# Tuning an antibody Fv against a cytokinin phosphoribohydrolase

The target is a cytokinin riboside 5'-monophosphate phosphoribohydrolase from Muribaculaceae, possibly just one domain of it. The site lies toward its C-terminus, across helices, a strand and the adjoining loops.

Target sequence: MMRIAVYCSSRDHLAPQYENAATALGQWIGSHGYTMVYGGVKSGLMHTVAQAAHESGGKLLGVVPARFVERTDPLVDRVINCHDLGDRKTIMMDNADLFVVLPGGLGTIDEWISTLSQLIVNDGDRRSIVVVNIDGIYDHQLAQLEATAHSVFARGKHIDMSIAVDNIEEMNVQLEKVSNDYEK

Starting Fv: VH: EVQLVESGGGVVQPGGSLRLSCVASGFTFRRHNMNWVRQAPGKGLEWVAFVIRYLGIKYYAESVRGRFTISRDDSKNTVFLQMDSLRPEDTAIYYCAKLASSLDRGLSTYIFQHWGQGTLVTVSS VL: QSALTQPASVSGSPGQSITISCTGTSSDVGRLEYVSWYRQHPGEAPKAIIFDVSKRPSGISNRFSGSKFGNTASLTISGLQAEDEADYYCAAHDPELGWLFGGGTKVTVL

Predicted complex (target, then binder):
Amino acid sequence: MMRIAVYCSSRDHLAPQYENAATALGQWIGSHGYTMVYGGVKSGLMHTVAQAAHESGGKLLGVVPARFVERTDPLVDRVINCHDLGDRKTIMMDNADLFVVLPGGLGTIDEWISTLSQLIVNDGDRRSIVVVNIDGIYDHQLAQLEATAHSVFARGKHIDMSIAVDNIEEMNVQLEKVSNDYEK
Amino acid sequence: EVQLVESGGGVVQPGGSLRLSCVASGFTFRRHNMNWVRQAPGKGLEWVAFVIRYLGIKYYAESVRGRFTISRDDSKNTVFLQMDSLRPEDTAIYYCAKLASSLDRGLSTYIFQHWGQGTLVTVSS
Amino acid sequence: QSALTQPASVSGSPGQSITISCTGTSSDVGRLEYVSWYRQHPGEAPKAIIFDVSKRPSGISNRFSGSKFGNTASLTISGLQAEDEADYYCAAHDPELGWLFGGGTKVTVL
Repeated sequence: MMRIAVYCSSRDHLAPQYENAATALGQWIGSHGYTMVYGGVKSGLMHTVAQAAHESGGKLLGVVPARFVERTDPLVDRVINCHDLGDRKTIMMDNADLFVVLPGGLGTIDEWISTLSQLIVNDGDRRSIVVVNIDGIYDHQLAQLEATAHSVFARGKHIDMSIAVDNIEEMNVQLEKVSNDYEK
Repeated sequence: EVQLVESGGGVVQPGGSLRLSCVASGFTFRRHNMNWVRQAPGKGLEWVAFVIRYLGIKYYAESVRGRFTISRDDSKNTVFLQMDSLRPEDTAIYYCAKLASSLDRGLSTYIFQHWGQGTLVTVSS
Repeated sequence: QSALTQPASVSGSPGQSITISCTGTSSDVGRLEYVSWYRQHPGEAPKAIIFDVSKRPSGISNRFSGSKFGNTASLTISGLQAEDEADYYCAAHDPELGWLFGGGTKVTVL
């Protein structure tokens, strides 16, 4: 049973292309009967992806910091309460087999890079990060990772661990490849 | 099928200029780092220039820095090499090469995965 | 100077195994942990045969294998065949110098 950590915006009223990507991810998770691990908050893309996964047959594990307990998404099947955003990141990583980065801001980027950093230092860790780069919103961050990989500061193959896709079709192809590798 | 087709080579005098083009197909061009690699007649391979995906940050071998400019146009699936102040030692076959990307699972971004057939540049008086 | 040194030539008879070395100038130059190998037949473009020291791209025969010890990477061709006659280049990335290619090794099948 595969567990998918989802990092994304909690902001409401985002453009349709971001909402569509969240919906498509939730549908993919749910149609495979997988568990989605997420921030557990009822707002923005967090709720959109959770709703799609729930409606498609998936299970929801919410990791909710104390300060957000009253915003807990009622759709969650299980809640792990944590102390703060740092603790949340650790718990999400410990409960996931695959990481997916949907559109989001600084908090989402923090989760992505923190995960990447941990994967780099653990030579035997083979988990992947799929980055859903709708409208090129992550182009600058991806370029910075490229530049770092070609600098004196490079440690290992960190650029190979973030699989960037530009649209839903590419996302689904990459998710299916990772899913097939996991179930071998 | 991945294809890389170079063009723009020819004969030019020392101090002259040429612009090479490489048109790509069969893969998502904007997500791949692109390189020029050259090979002088009877000699080995020499990396020339590299342009990364997304923002097009550029890197050059010391031998061409300040004289050559690599660029890319993702809307046309094309990478370019503008060569100025050409010297006889720039005479070579110029290959366009695509690095693998994270989409090519099981490969790393450090591998020259696909190569064109090259275009010949001759710099002679 | 080239940071990657290869022998100029290596020869073998059909069915034998041969090994081509690729030596960096120091453990920090050329980053041999991601070394790749390319085969080039006369008049053709190079083709990747080994990456990340020992991995083969899809479609490459398991007769090709790679290894590394210290500052030296090695390409081994087992069961040598006539079509293996070509030039072989190692390559590595150096954060200060960019991509480095070895000088190339001509493989002759006797």

Antibody residues are marked HC (heavy chain) or LC (light chain) and numbered sequentially along each chain; unmarked residues are the target's. The site is rich in acids, including D139, E146, D160, D166, E170 and D181, with H150 on a helix and K157 in a nearby loop.

All structures and binding changes here come from a computational model assessing predicted interfaces, with nothing measured. Each mutant is made from, and compared with, the best design so far: the incumbent.

## 1. HC R31->H

HC R31, in CDR-H1, rests against D166 and forms salt bridges with it and E170. Should the binder carry histidine here, its predicted affinity rises sharply, and this mutant becomes the incumbent.

The histidine hydrogen-bonds to both acids, while HC R105 gains contact with K177. Perhaps the compact ring satisfies these carboxylates with less flexibility to give up than a long arginine.

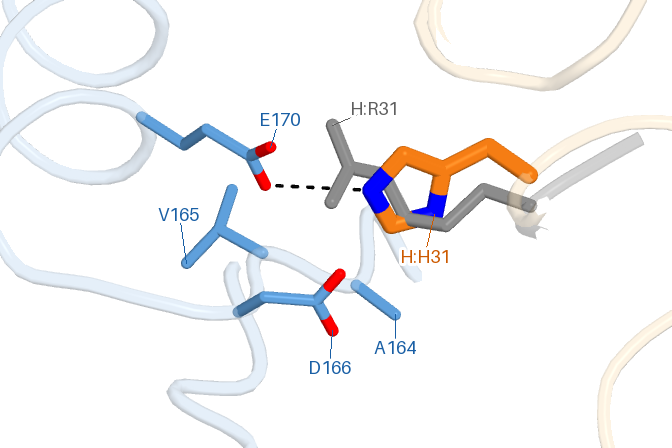
HC R31->H near D166 and E170, with the old side chain gray, the new one orange and target residues blue. Throughout, dashed lines are the polar contacts of just the one model drawn; the description keeps to bonds found in a majority of the models.

## 2. HC I52->P and LC H93->V

HC I52, in CDR-H2, lies against A143 and E146; LC H93, in CDR-L3, leans on H150. Here the prediction is that the mutant binds worse, so the incumbent stays.

Proline only grazes E146, and valine hardly reaches H150. HC L55 loses A143, and HC S102 loses S162 and I163. Proline may distort its loop, or valine may be a poor substitute for a ring; the pair doesn't separate these possibilities.

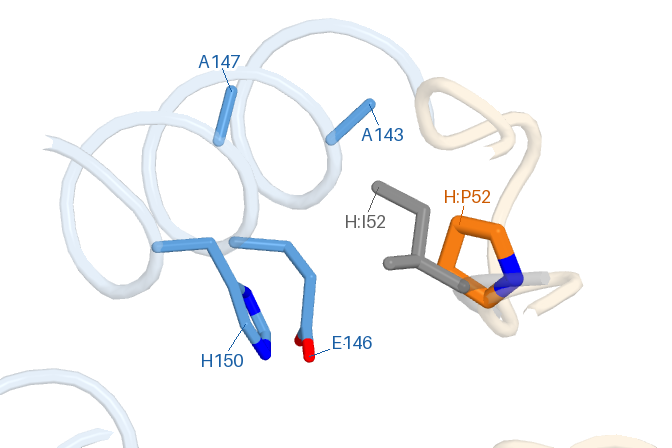
HC I52->P beside A143, E146 and H150.

## 3. HC Y110->F and LC H93->Y

HC Y110, in CDR-H3, hydrogen-bonds to the A149 backbone, and LC H93 contacts H150. Modelled engagement of the target persists essentially unchanged, and neither swap is kept.

Phenylalanine lacks the hydroxyl for that bond and settles against H150. The new tyrosine also meets H150 and hydrogen-bonds to its backbone. The gains and losses may simply balance.

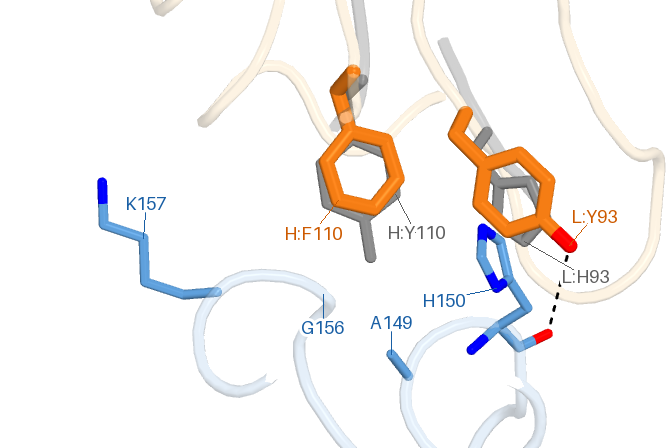
HC Y110->F and LC H93->Y around A149 and H150.

## 4. HC R53->Q and HC S108->A

HC R53, in CDR-H2, lies along E146 and forms a salt bridge with it. HC S108, in CDR-H3, just brushes K157 and D160. For predicted binding, these swaps make the mutant inferior to the incumbent, and both are dropped.

Glutamine still touches and hydrogen-bonds to E146, but without a charge. Alanine makes no lasting contact, and HC S102 and HC T109 both lose interactions with D160. The missing salt bridge is a plausible cause, though the loosening at D160 could contribute.

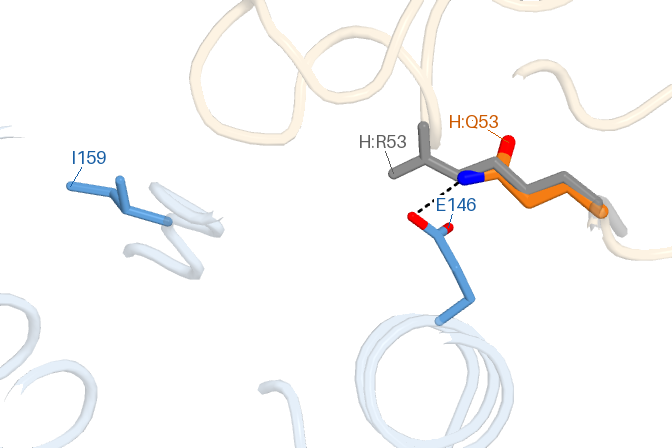
HC R53->Q beside E146 and I159.

## 5. HC Y110->F

This swap alone removes the hydroxyl that HC Y110 offers the A149 backbone. With it, affinity is expected to hold steady, and the incumbent stands.

The ring now lies against G156, while LC Y34 gains hydrogen bonds to the R155 and K157 backbone. The A149 bond looks dispensable. By comparison, LC H93->Y seems to have added little in mutant 3.

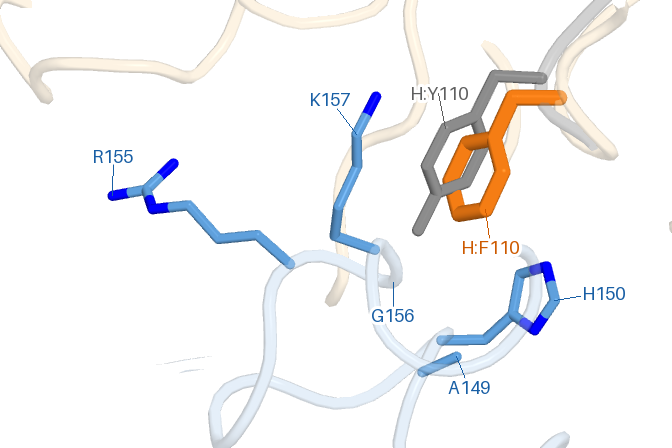
HC Y110->F near A149, R155, G156 and K157.

## 6. HC I52->V and HC R53->L

HC I52 contacts A143 and E146, and its neighbor HC R53 pairs with the charge of E146. The model's verdict is that this mutant binds far worse, and it is set aside.

Both new side chains touch E146, but neither can offer it a polar partner. Contacts with D139, D160 and I163 also slip elsewhere. Crowding a carboxylate with hydrocarbon is probably costly, although neither swap is isolated here.

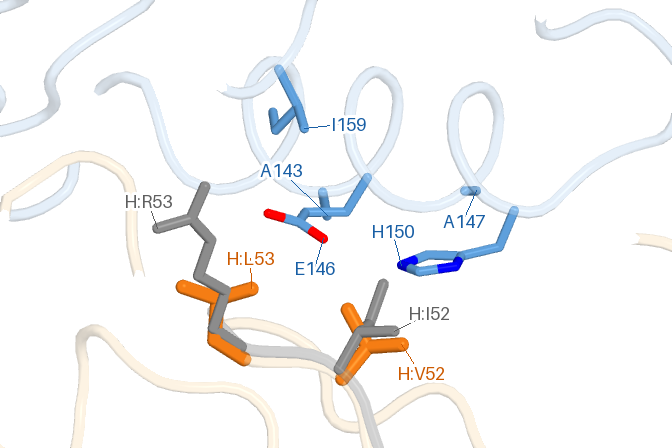
HC I52->V and HC R53->L around A143 and E146.

## 7. HC Y54->P and LC H93->Q

HC Y54, in CDR-H2, covers D139 and L142, while LC H93 sits against H150. Computed engagement wanes dramatically, and the incumbent is retained.

Proline still touches D139 and L142 and adds A143, but the neighboring salt bridge from HC R53 to E146 disappears. Glutamine only skims A149 and H150. I suspect proline reshapes CDR-H2, though losing the light-chain ring could matter too.

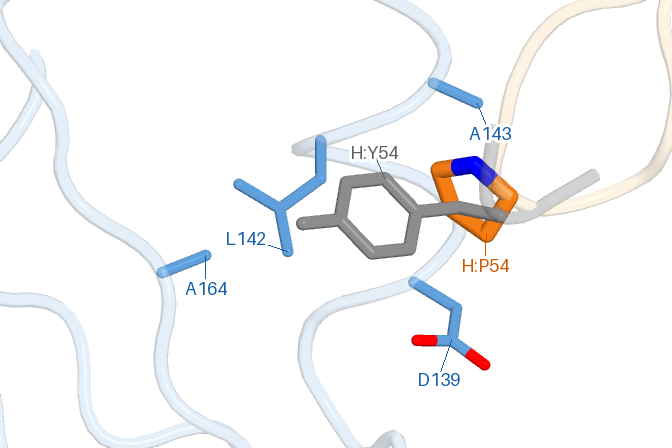
HC Y54->P beside D139, L142 and A143.

## 8. HC I52->T

HC I52 presents a purely hydrophobic side chain to A143 and E146. In predicted binding, threonine makes the mutant superior to the incumbent, which it replaces.

Threonine hardly touches E146 and nothing new forms elsewhere, so the contacts don't explain the gain. A small polar group may be easier to accommodate beside the salt bridge. Reduced contact alone is no recipe, since the proline in mutant 2 also withdrew.

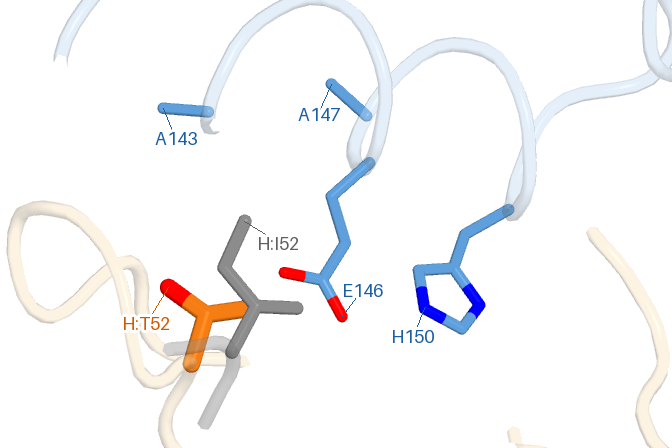
HC I52->T near A143 and E146.

## 9. HC Y110->F

HC Y110 still bonds to the A149 backbone in the new incumbent. Should the binder carry phenylalanine in this background, its modelled affinity stays about level, so tyrosine remains.

The ring rests on H150, as in mutant 3. Again, nonpolar contact appears able to stand in for the hydrogen bond.

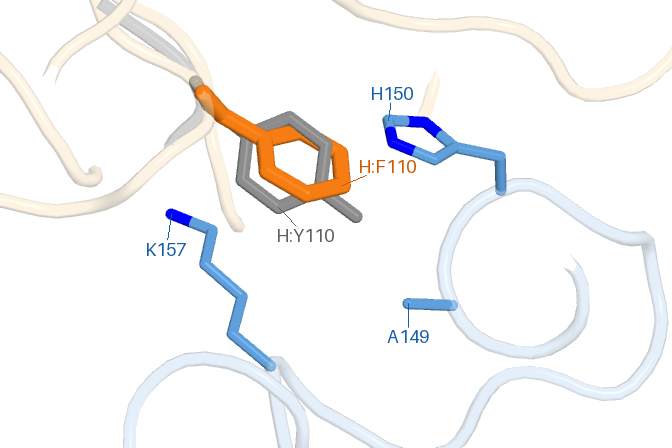
HC Y110->F near A149, H150 and K157.

## 10. HC T109->S and LC H93->Y

HC T109, in CDR-H3, touches I159 and hydrogen-bonds to D160 through both backbone and side chain. LC H93 contacts H150. This mutant is predicted to bind better, and both swaps pass into the incumbent.

Serine preserves threonine's interactions, and tyrosine stays on H150. At E146, HC Y54 gains contact while HC N33 loses its hydrogen bond. Shedding a methyl might ease the fit, or the larger ring might cover H150 better. Tyrosine brought no evident gain in mutant 3, but that background differs, so neither swap can claim the credit.

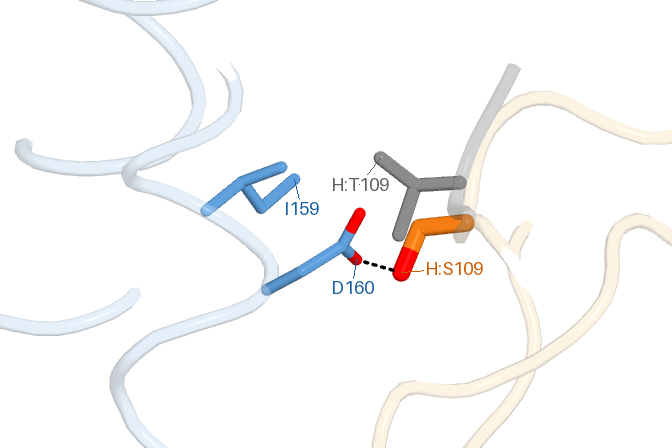
HC T109->S beside I159 and D160.

## 11. LC R31->D

LC R31, in CDR-L1, hydrogen-bonds to the backbone of A149 and S151. Predicted engagement is much the same after the swap, which is not carried forward.

Aspartate finds no stable partner, while HC Y110 picks up I159. The arginine's bonds apparently contribute little overall, perhaps because water serves those backbone groups equally well.

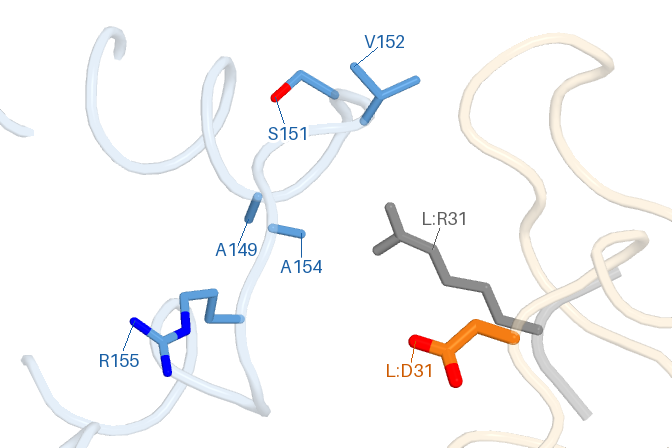
LC R31->D near A149 and S151.

## 12. HC R53->Y

HC R53 supplies the salt bridge to E146 and lies against that side chain. As modelled, tyrosine makes the binder markedly inferior to the incumbent, and arginine stays.

Tyrosine hydrogen-bonds to D166 instead. HC N33 regains its bond to E146 and HC T52 moves against that residue, but HC Y54 loses it. This lone swap is the clearest evidence for the arginine's value: as with glutamine, neutral hydrogen bonds seem unable to replace the charge pair.

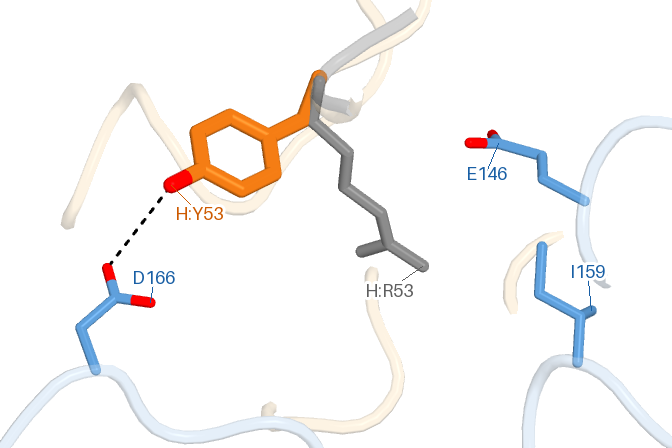
HC R53->Y with E146, I159 and D166.

## 13. HC H31->W and HC R53->G

HC H31 now touches and hydrogen-bonds to E170, while HC R53 holds E146. With both swaps, predicted affinity falls steeply, and the mutant is discarded.

The model cannot place this Fv reliably, so its contacts are unknown. Glycine necessarily forfeits the salt bridge and tryptophan may be too bulky, but their separate effects cannot be judged.

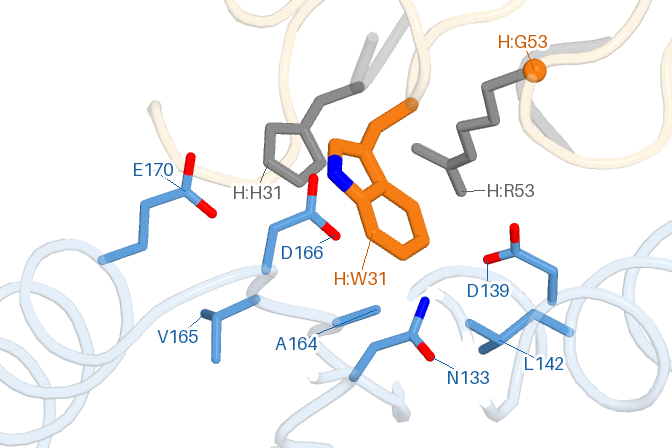
HC H31->W and HC R53->G, overlaid on the earlier design's pose, near D139, D166 and E170.

## 14. HC R105->E

HC R105, in CDR-H3, lies across K177 and V178 and forms a salt bridge with D181. The computed result is that this mutant binds about the same, leaving the incumbent in place.

Glutamate sits close to the like charge of D181. HC L103 loses contact with Q174 and LC Y34 with G156, while HC Y110 gains I159. These contacts would suggest a penalty; perhaps solvent screens the charges at this end of the site.

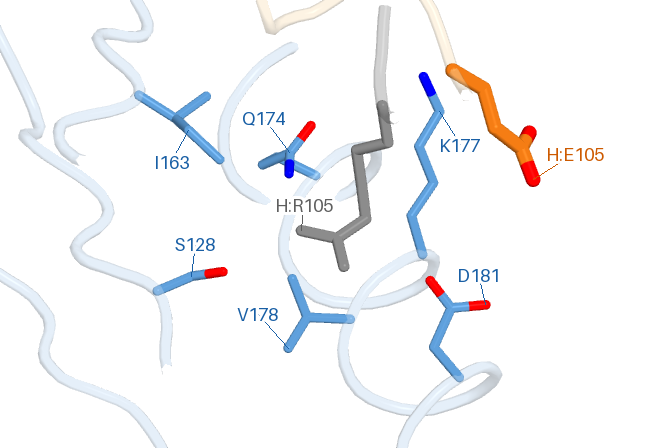
HC R105->E near K177, V178 and D181.

## The resulting design

The best design is mutant 10, carrying HC R31->H, HC I52->T, HC T109->S and LC H93->Y. It is predicted to bind far better than the starting Fv, with a confidently modelled interface.

Final Fv: VH: EVQLVESGGGVVQPGGSLRLSCVASGFTFRHHNMNWVRQAPGKGLEWVAFVTRYLGIKYYAESVRGRFTISRDDSKNTVFLQMDSLRPEDTAIYYCAKLASSLDRGLSSYIFQHWGQGTLVTVSS VL: QSALTQPASVSGSPGQSITISCTGTSSDVGRLEYVSWYRQHPGEAPKAIIFDVSKRPSGISNRFSGSKFGNTASLTISGLQAEDEADYYCAAYDPELGWLFGGGTKVTVL

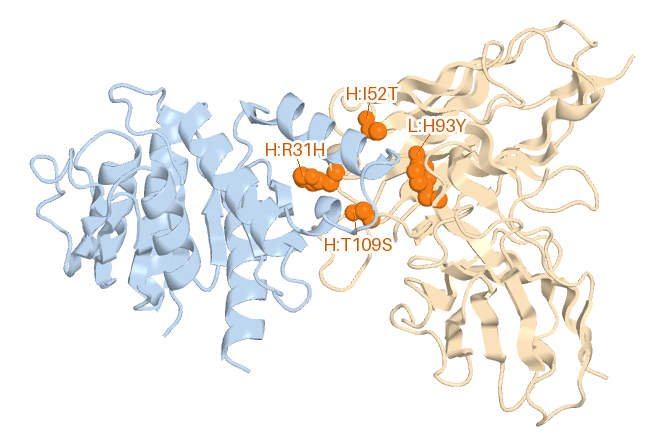
The final complex, with the target pale blue, the binder pale orange and side chains that differ from the start as orange spheres.

## What this target wants

Above all, the predictions favor arginine at HC 53, paired with E146; every mutant replacing it fares worse. Beside it they prefer small, polar threonine to isoleucine at HC 52. At HC 31, facing D166 and E170, they favor histidine over arginine, so an acidic patch does not always call for more positive charge.

More tentatively, they favor serine at HC 109, bonded to D160, together with tyrosine at LC 93 against H150. HC Y54 and HC L55 cover the helical surface from D139 to A143, and LC Y34 and LC D52 hold the loop around K157, though their individual worth is untested.

The hydroxyl of HC Y110 and the charges of LC R31 and HC R105 appear negotiable. The predictions argue against leaving E146 without its charged partner and, less firmly because these swaps came in pairs, against prolines in CDR-H2, tryptophan at HC 31 or giving up the ring at LC 93.